# A nanobody against Spiroplasma L7Ae

The target was a putative 50S ribosomal protein L7Ae from Spiroplasma, possibly one domain of it. Its site comprised two helices and the strands and loops between them, a mixture of nonpolar side chains, lysines and exposed backbone. Every structure and binding effect described here was predicted by computer, and none was measured at the bench.

Target sequence: MDEKGYNYLGLAMKARKISTGSTLLEQIKKKKVFLVLSVKTMGQTQEKRFSQKCFFYQIPYFNLLNETTLYEKLGINNIKVFGITDINLAKQIIGLITM

Starting nanobody: QVQLVETGGGLVQAGGSLRLSCVASGGTSGIYGMGWFRQAPGKERDFVAGINLLGGQTYYQDSVKGRFTISRDNAKNTVYLQMNSLKPEDTAVYYCKALVLSLDGSYPSESVWGRGTLVTVSS

Folding the sequences together gives this model.
Amino acid sequence: MDEKGYNYLGLAMKARKISTGSTLLEQIKKKKVFLVLSVKTMGQTQEKRFSQKCFFYQIPYFNLLNETTLYEKLGINNIKVFGITDINLAKQIIGLITM
Amino acid sequence: QVQLVETGGGLVQAGGSLRLSCVASGGTSGIYGMGWFRQAPGKERDFVAGINLLGGQTYYQDSVKGRFTISRDNAKNTVYLQMNSLKPEDTAVYYCKALVLSLDGSYPSESVWGRGTLVTVSS
């Protein structure tokens, strides 16, 4: 994901349009999440959980975030997976990933 | 627009092998994930295996792990399910599913199902 993608992720965070942590799997089931992004270095057990749920609930899932870039650009070091809860921001990020 | 056709089902003895194929056609450029589900008589449709087409990650239901392998051939828009060490409880109709990006719709993703292919494993 390029610099523009990380900028849109930052915008989603500032707008409080992000789901993380213990509630993310439930929000995926409730179709409140339109895109899920995870870091490449996420542990296999957790990566399997989110990717299988996203596949089942038809939510685009991309395991492509770089932890160093998250820290340097957004100050993030503890969050491994992000659900985008705004459909327009999700579509913008997906467009950048699939260009 | 996207159409999926499964082939490779049939009757096989327990311990045997089958290879299922799912060929995608139509507007295939937006497909970001593909996978296999199965439905035994009187049961709900269950996840079997999936593949993320962007990163190549594969996922398996625990009951098939080590016996089934999902793979792809991007040149032919084809996903395969190699099924080894088959058991009678693997008997089901196997469905291919594709996840397709829909950036101009009201939701960013849609799913497409194939018609299914029957796998019967006899003892």

Residues are numbered sequentially along each chain, not by an antibody scheme. Each design made swaps in the nanobody and was compared with the baseline, the best design up to that point.

## CDR3 beside target F34 and Q58

Design 1 combined S102G and Y107R in CDR3. S102 had grazed target K91, while Y107 had packed against target K31 and F34 and hydrogen-bonded to the V33 backbone. The calculation strongly disfavored the pair and gave no reliable complex. Losing the ring's contacts or loosening the loop with glycine could have been responsible.

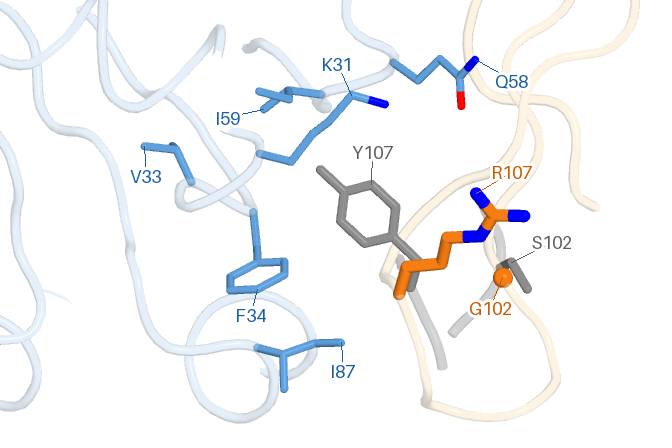
Y107R and S102G near target K31, V33 and F34, with old side chains gray, new ones orange and target residues blue. Each close-up shows one of several predicted models, with close polar atoms joined by dashes; the text counts only contacts that most of the models share.

Design 2 made three CDR3 swaps: L99I, P108W and S111Y. L99 had lain against target F55 and Q58, P108 against target F34 and I87, and S111 had hydrogen-bonded to target Q58. Together they were expected to hurt badly. No dependable binding position emerged, perhaps because two large rings had replaced compact residues.

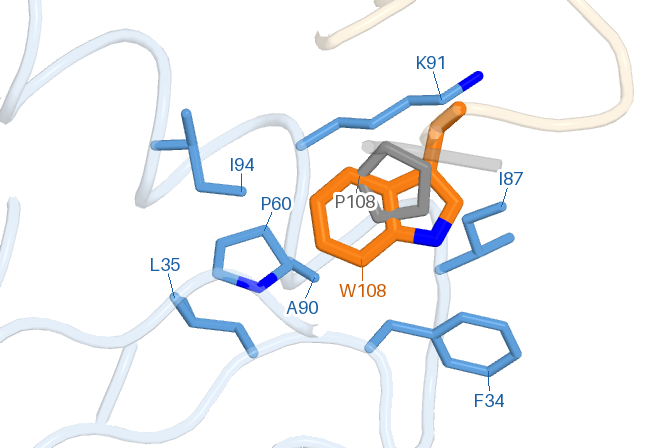
P108W beside target F34, P60, I87 and I94.

Design 3 tested P108T alone, replacing the proline that rested on target F34 and I87. This was heavily disfavored, and the nanobody could not be placed with confidence. The starting loop may have relied on proline's rigidity.

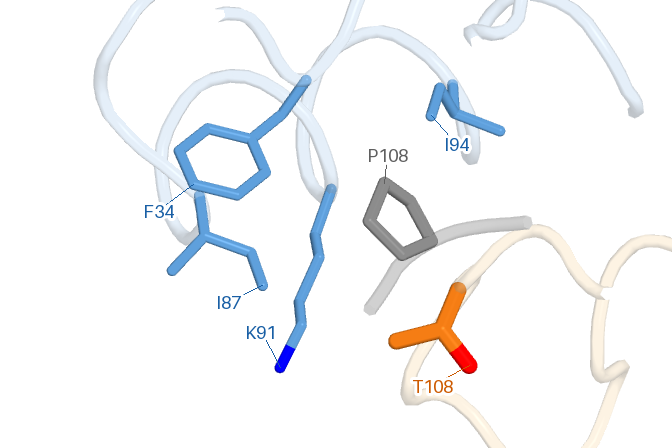
P108T with target F34, I87, K91 and I94.

Design 4 introduced S111L, where serine had both packed against target Q58 and hydrogen-bonded to it. The swap was expected to hurt greatly and left the complex uncertain. Leucine is bulkier and lacks a hydroxyl, so the position probably suited a small polar side chain.

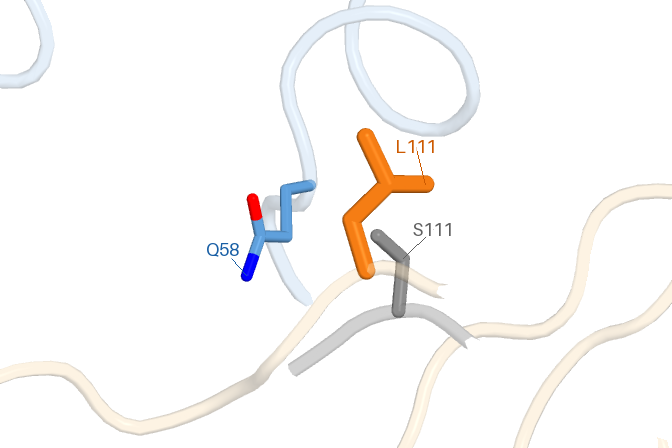
S111L next to target Q58.

## The CDR loops around target P60 and K91

Design 5 carried S106P, at a CDR3 serine that only brushed target I87. The calculation favored it, and it became the baseline. Proline merely skimmed target I87 and K91, while Y107 lost its contacts with target K31 and V33, and P108 its packing on target I87. These contacts did not explain the gain, though proline may have stiffened the loop in a useful shape.

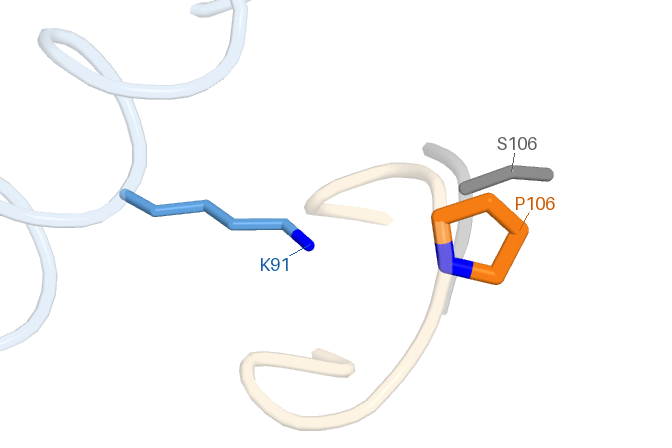
S106P near target K91.

Design 6 joined G30S in CDR1, Q57V in CDR2 and P108T. G30 had no lasting contact, Q57 by now only grazed target E47, and P108 lay on target F34 and I94. The combination was expected to help, and all three swaps were kept.

S30 remained free, and V57 packed against target E47 and K48. T108 hydrogen-bonded to the target's F34 backbone, which proline cannot do as a donor, and packed on F34, P60 and I94. Nanobody K97 gained packing and a backbone hydrogen bond at target F55, and L101 reached target F62, although Y107 left target F34. No swap could take sole credit, but the contrast with design 3 suggested that threonine's value depended on its surroundings, possibly on P106.

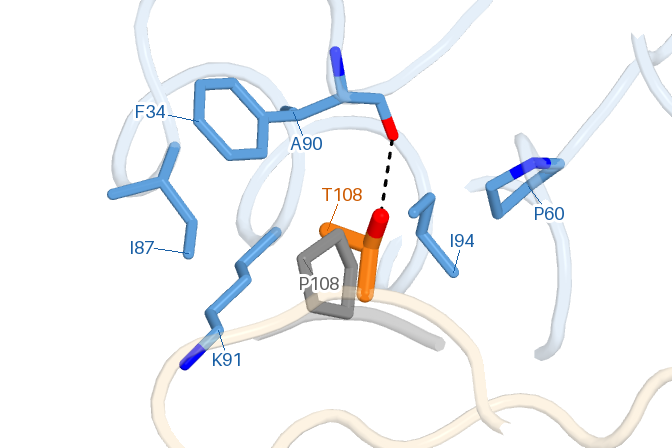
P108T among target F34, P60 and I94.

Design 7 paired P106V with S109Y. P106 had hardly touched target I87, whereas S109 had packed on target Q58 and P60 and bonded to Q58 through its own backbone. The pair was strongly disfavored, with no trustworthy complex. Valine may have relaxed the loop, or tyrosine may have crowded it.

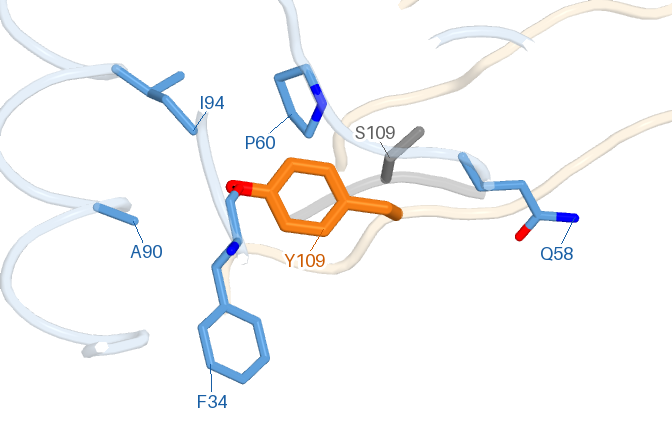
S109Y near target F34, Q58 and P60.

Design 8 brought together Y32N in CDR1 and Y107R. Y32 had packed on target I59 and P60, and Y107 now barely reached target I87 and K91. The calculation favored this design by a wide margin, making it the baseline.

N32 stayed on target P60 and hydrogen-bonded to the Y61 backbone. Nanobody N52 regained its bond to that backbone, L54 reached target L64, and S109 traded packing on target Q58 for a bond to its backbone. A small amide plausibly suited the exposed strand better than a ring. R107 sat near the like charge of target K31, offering no obvious benefit, though unlike in design 1 it replaced a largely idle tyrosine.

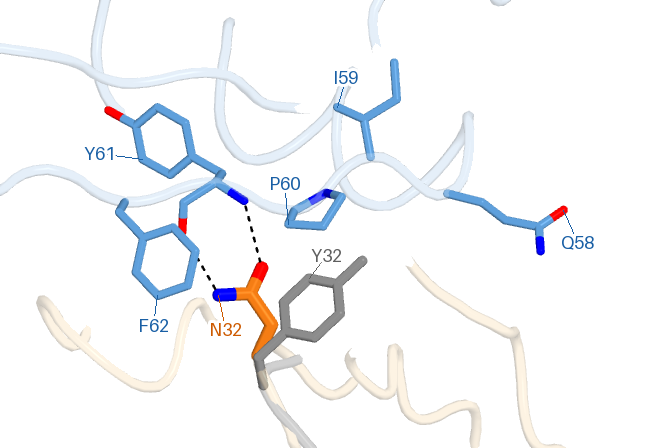
Y32N beside target I59, P60 and Y61.

## The margins near target F55, N63 and K91

Design 9 tried M34V in CDR1 and D104E in CDR3, whose original residues grazed target F55 and K91, respectively. The pair was expected neither to help nor to hurt, so the baseline stood. Both new side chains stayed marginal, and framework residues F37 and F47 lost some packing without evident cost.

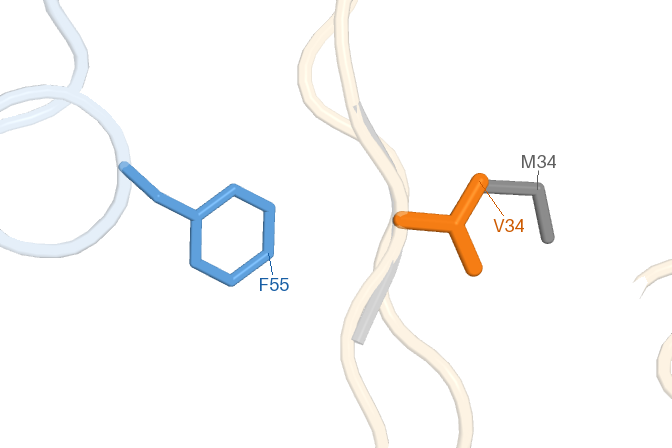
M34V near target F55.

Design 10 repeated M34V and D104E and added G55S, at a CDR2 glycine that brushed target N63. Again the calculation had no real preference. S55 only skimmed target E47 and N63, and F37, F47 and Y59 each shed a contact. All three swaps probably lay too far out to matter.

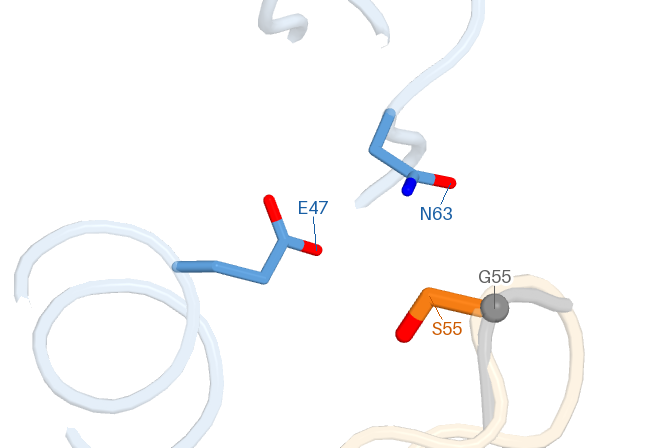
G55S near target E47 and N63.

Design 11 combined G55S, beside target N63, with S109G, removing a side chain that bonded to the target's Q58 backbone and packed on P60. Predicted binding was essentially unchanged. G109 made only glancing contact with those residues, suggesting that the serine's bond was dispensable.

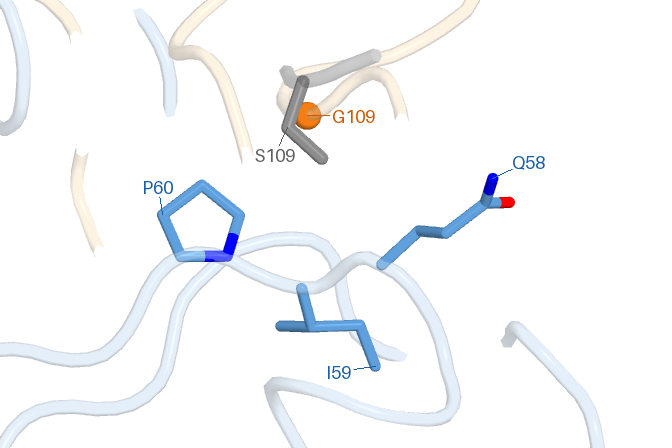
S109G beside target Q58, I59 and P60.

Design 12 made L54Y and G105Q. L54 had packed on target F62 and L64, and the G105 backbone had bonded to target K91. The calculation neither favored nor disfavored them. Both contact patterns survived, consistent with room for a ring at 54 and a bond at 105 that needed no particular side chain.

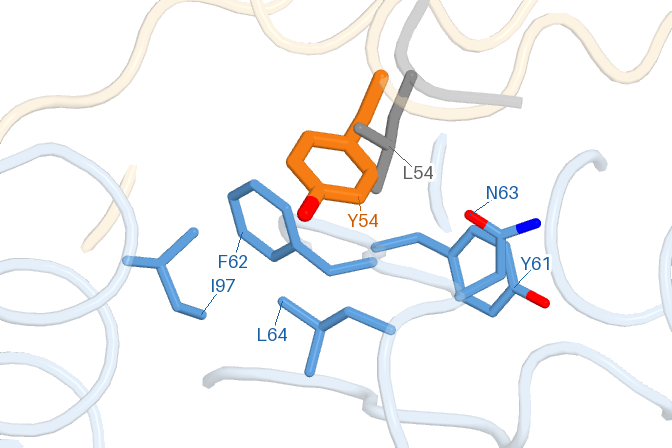
L54Y against target F62 and L64.

## The Y61 strand and the F55 helix

Design 13 contained N32L, T108G and S109N. The old residues had hydrogen-bonded to the target backbone at Y61, F34 and Q58, respectively, and all had packed on target P60. The trio was expected to hurt.

L32 packed on target P60 and F62 but could not bond, and G108 gave up threonine's contacts. N109 still engaged target Q58 and P60. Nanobody N52 also lost its bond to target Y61. New contacts from L101 and R107 apparently failed to offset the missing backbone bonds.

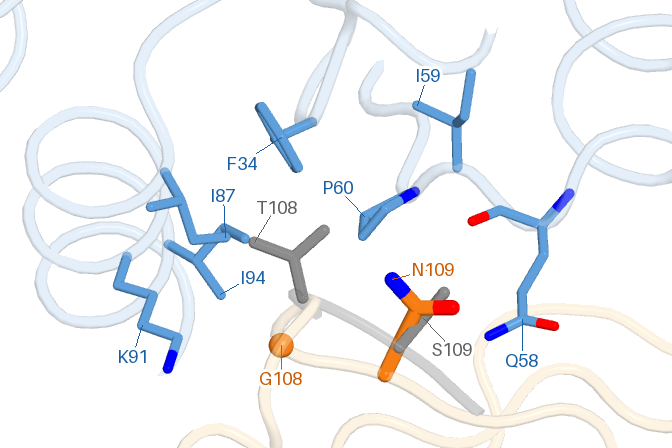
T108G and S109N near target F34, Q58 and P60.

Design 14 coupled Y59R in CDR2 with R107Y. Y59 had covered target S51, Q52 and F55, and R107 had sat near target K31. This pairing was sharply disfavored and yielded no credible complex. Earlier baselines had tolerated Y107, so suspicion fell on losing the ring at 59, although that swap was not isolated.

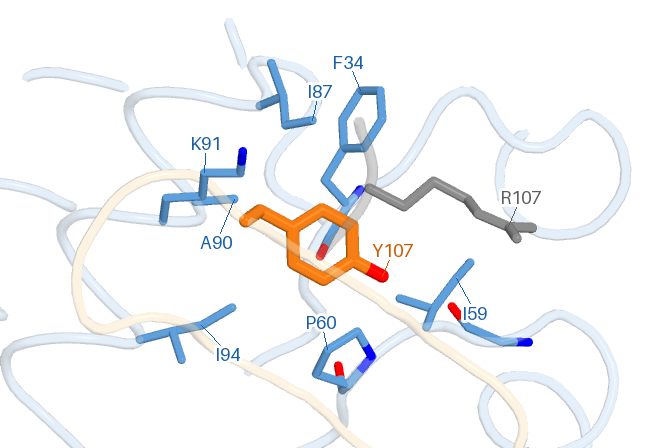
R107Y, laid onto the earlier design's pose, near target F34, I87 and K91.

Design 15 altered CDR2 with N52Q and L54G. N52 had packed on target Y61 and bonded to its backbone, and L54 had rested on target F62 and L64. Little change was expected overall. The new glutamine preserved both interactions, while G54 lost contact and L103 lost its bond to target K91. The amide seemed interchangeable and the packing at 54 optional.

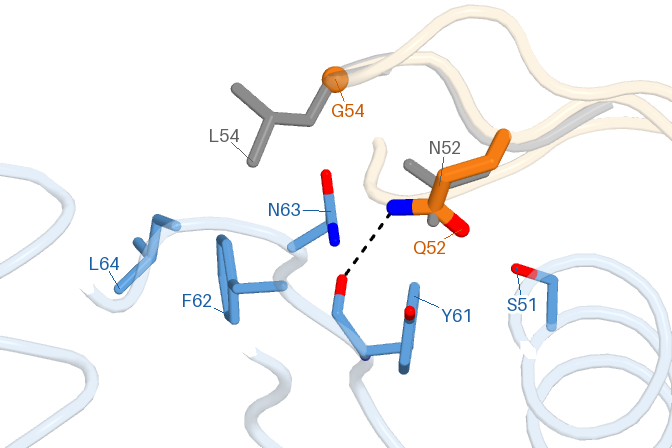
N52Q and L54G along target Y61, F62, N63 and L64.

Design 16 used Y59L and D104W, replacing the ring on target S51, Q52 and F55 and an aspartate that grazed target K91. The swaps were expected to hurt severely. L59 touched target K48, S51 and Q52 but missed F55, and W104 remained peripheral. N52 lost its bond to target Y61, and L54 its contact with target L64. Leucine may have supported CDR2 less well than a broad ring, though tryptophan could have shared the blame.

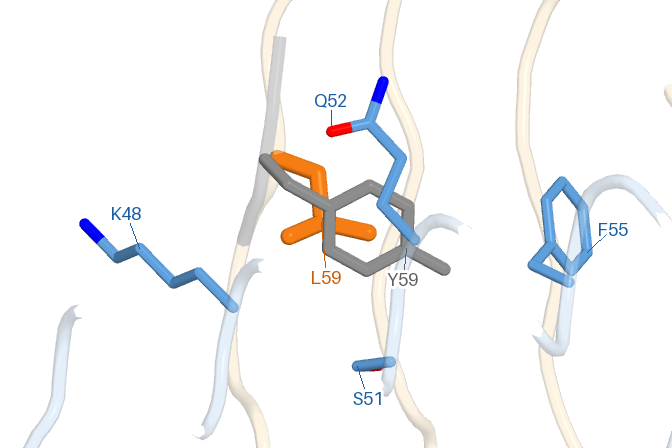
Y59L beside target K48, S51, Q52 and F55.

Design 17 introduced N32H, K97E and R107K. N32 and K97 had bonded to the target backbone at Y61 and F55, respectively, and R107 had neighbored target K31. The calculation disfavored the set. H32 and E97 kept their packing but lost those bonds, K107 made only light contacts, and S109 let go of the target's Q58 backbone. Glutamate cannot donate to a backbone carbonyl as lysine can, which probably contributed.

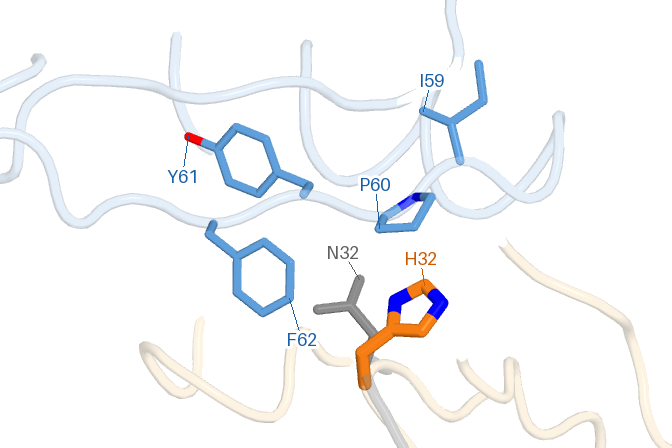
N32H near target I59, P60, Y61 and F62.

## What the target wants

Design 8 was the best overall, strongly favored over the start and with a confidently predicted interface. It carried G30S, Y32N, Q57V, S106P, Y107R and P108T.

Final nanobody: QVQLVETGGGLVQAGGSLRLSCVASGGTSSINGMGWFRQAPGKERDFVAGINLLGGVTYYQDSVKGRFTISRDNAKNTVYLQMNSLKPEDTAVYYCKALVLSLDGPRTSESVWGRGTLVTVSS

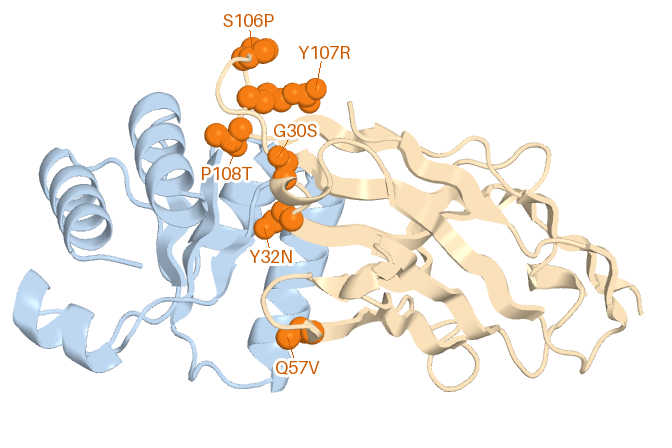
The final complex, with the target pale blue, the nanobody pale orange and side chains that differ from the start as orange spheres.

The predictions favored nonpolar packing bordered by hydrogen bonds to the target's backbone. Nanobody F37, F47, Y59 and L99 surrounded target F55, while L101 and L103 covered target I94. The preferred backbone partners were N32 and an amide at 52 for target Y61, K97 for target F55, and T108 for target F34, the last only in a design that already had P106. A small polar residue at 111 suited target Q58.

Nanobody positions 34, 54 and 55 tolerated the swaps tried, as did 105, while 104 accepted glutamate and 109 glycine. The predictions argued against bulk at 108, 109 and 111, against replacing Y59, and against giving up the backbone bonds at 32, 97 and 108, although most of that evidence came from combined swaps.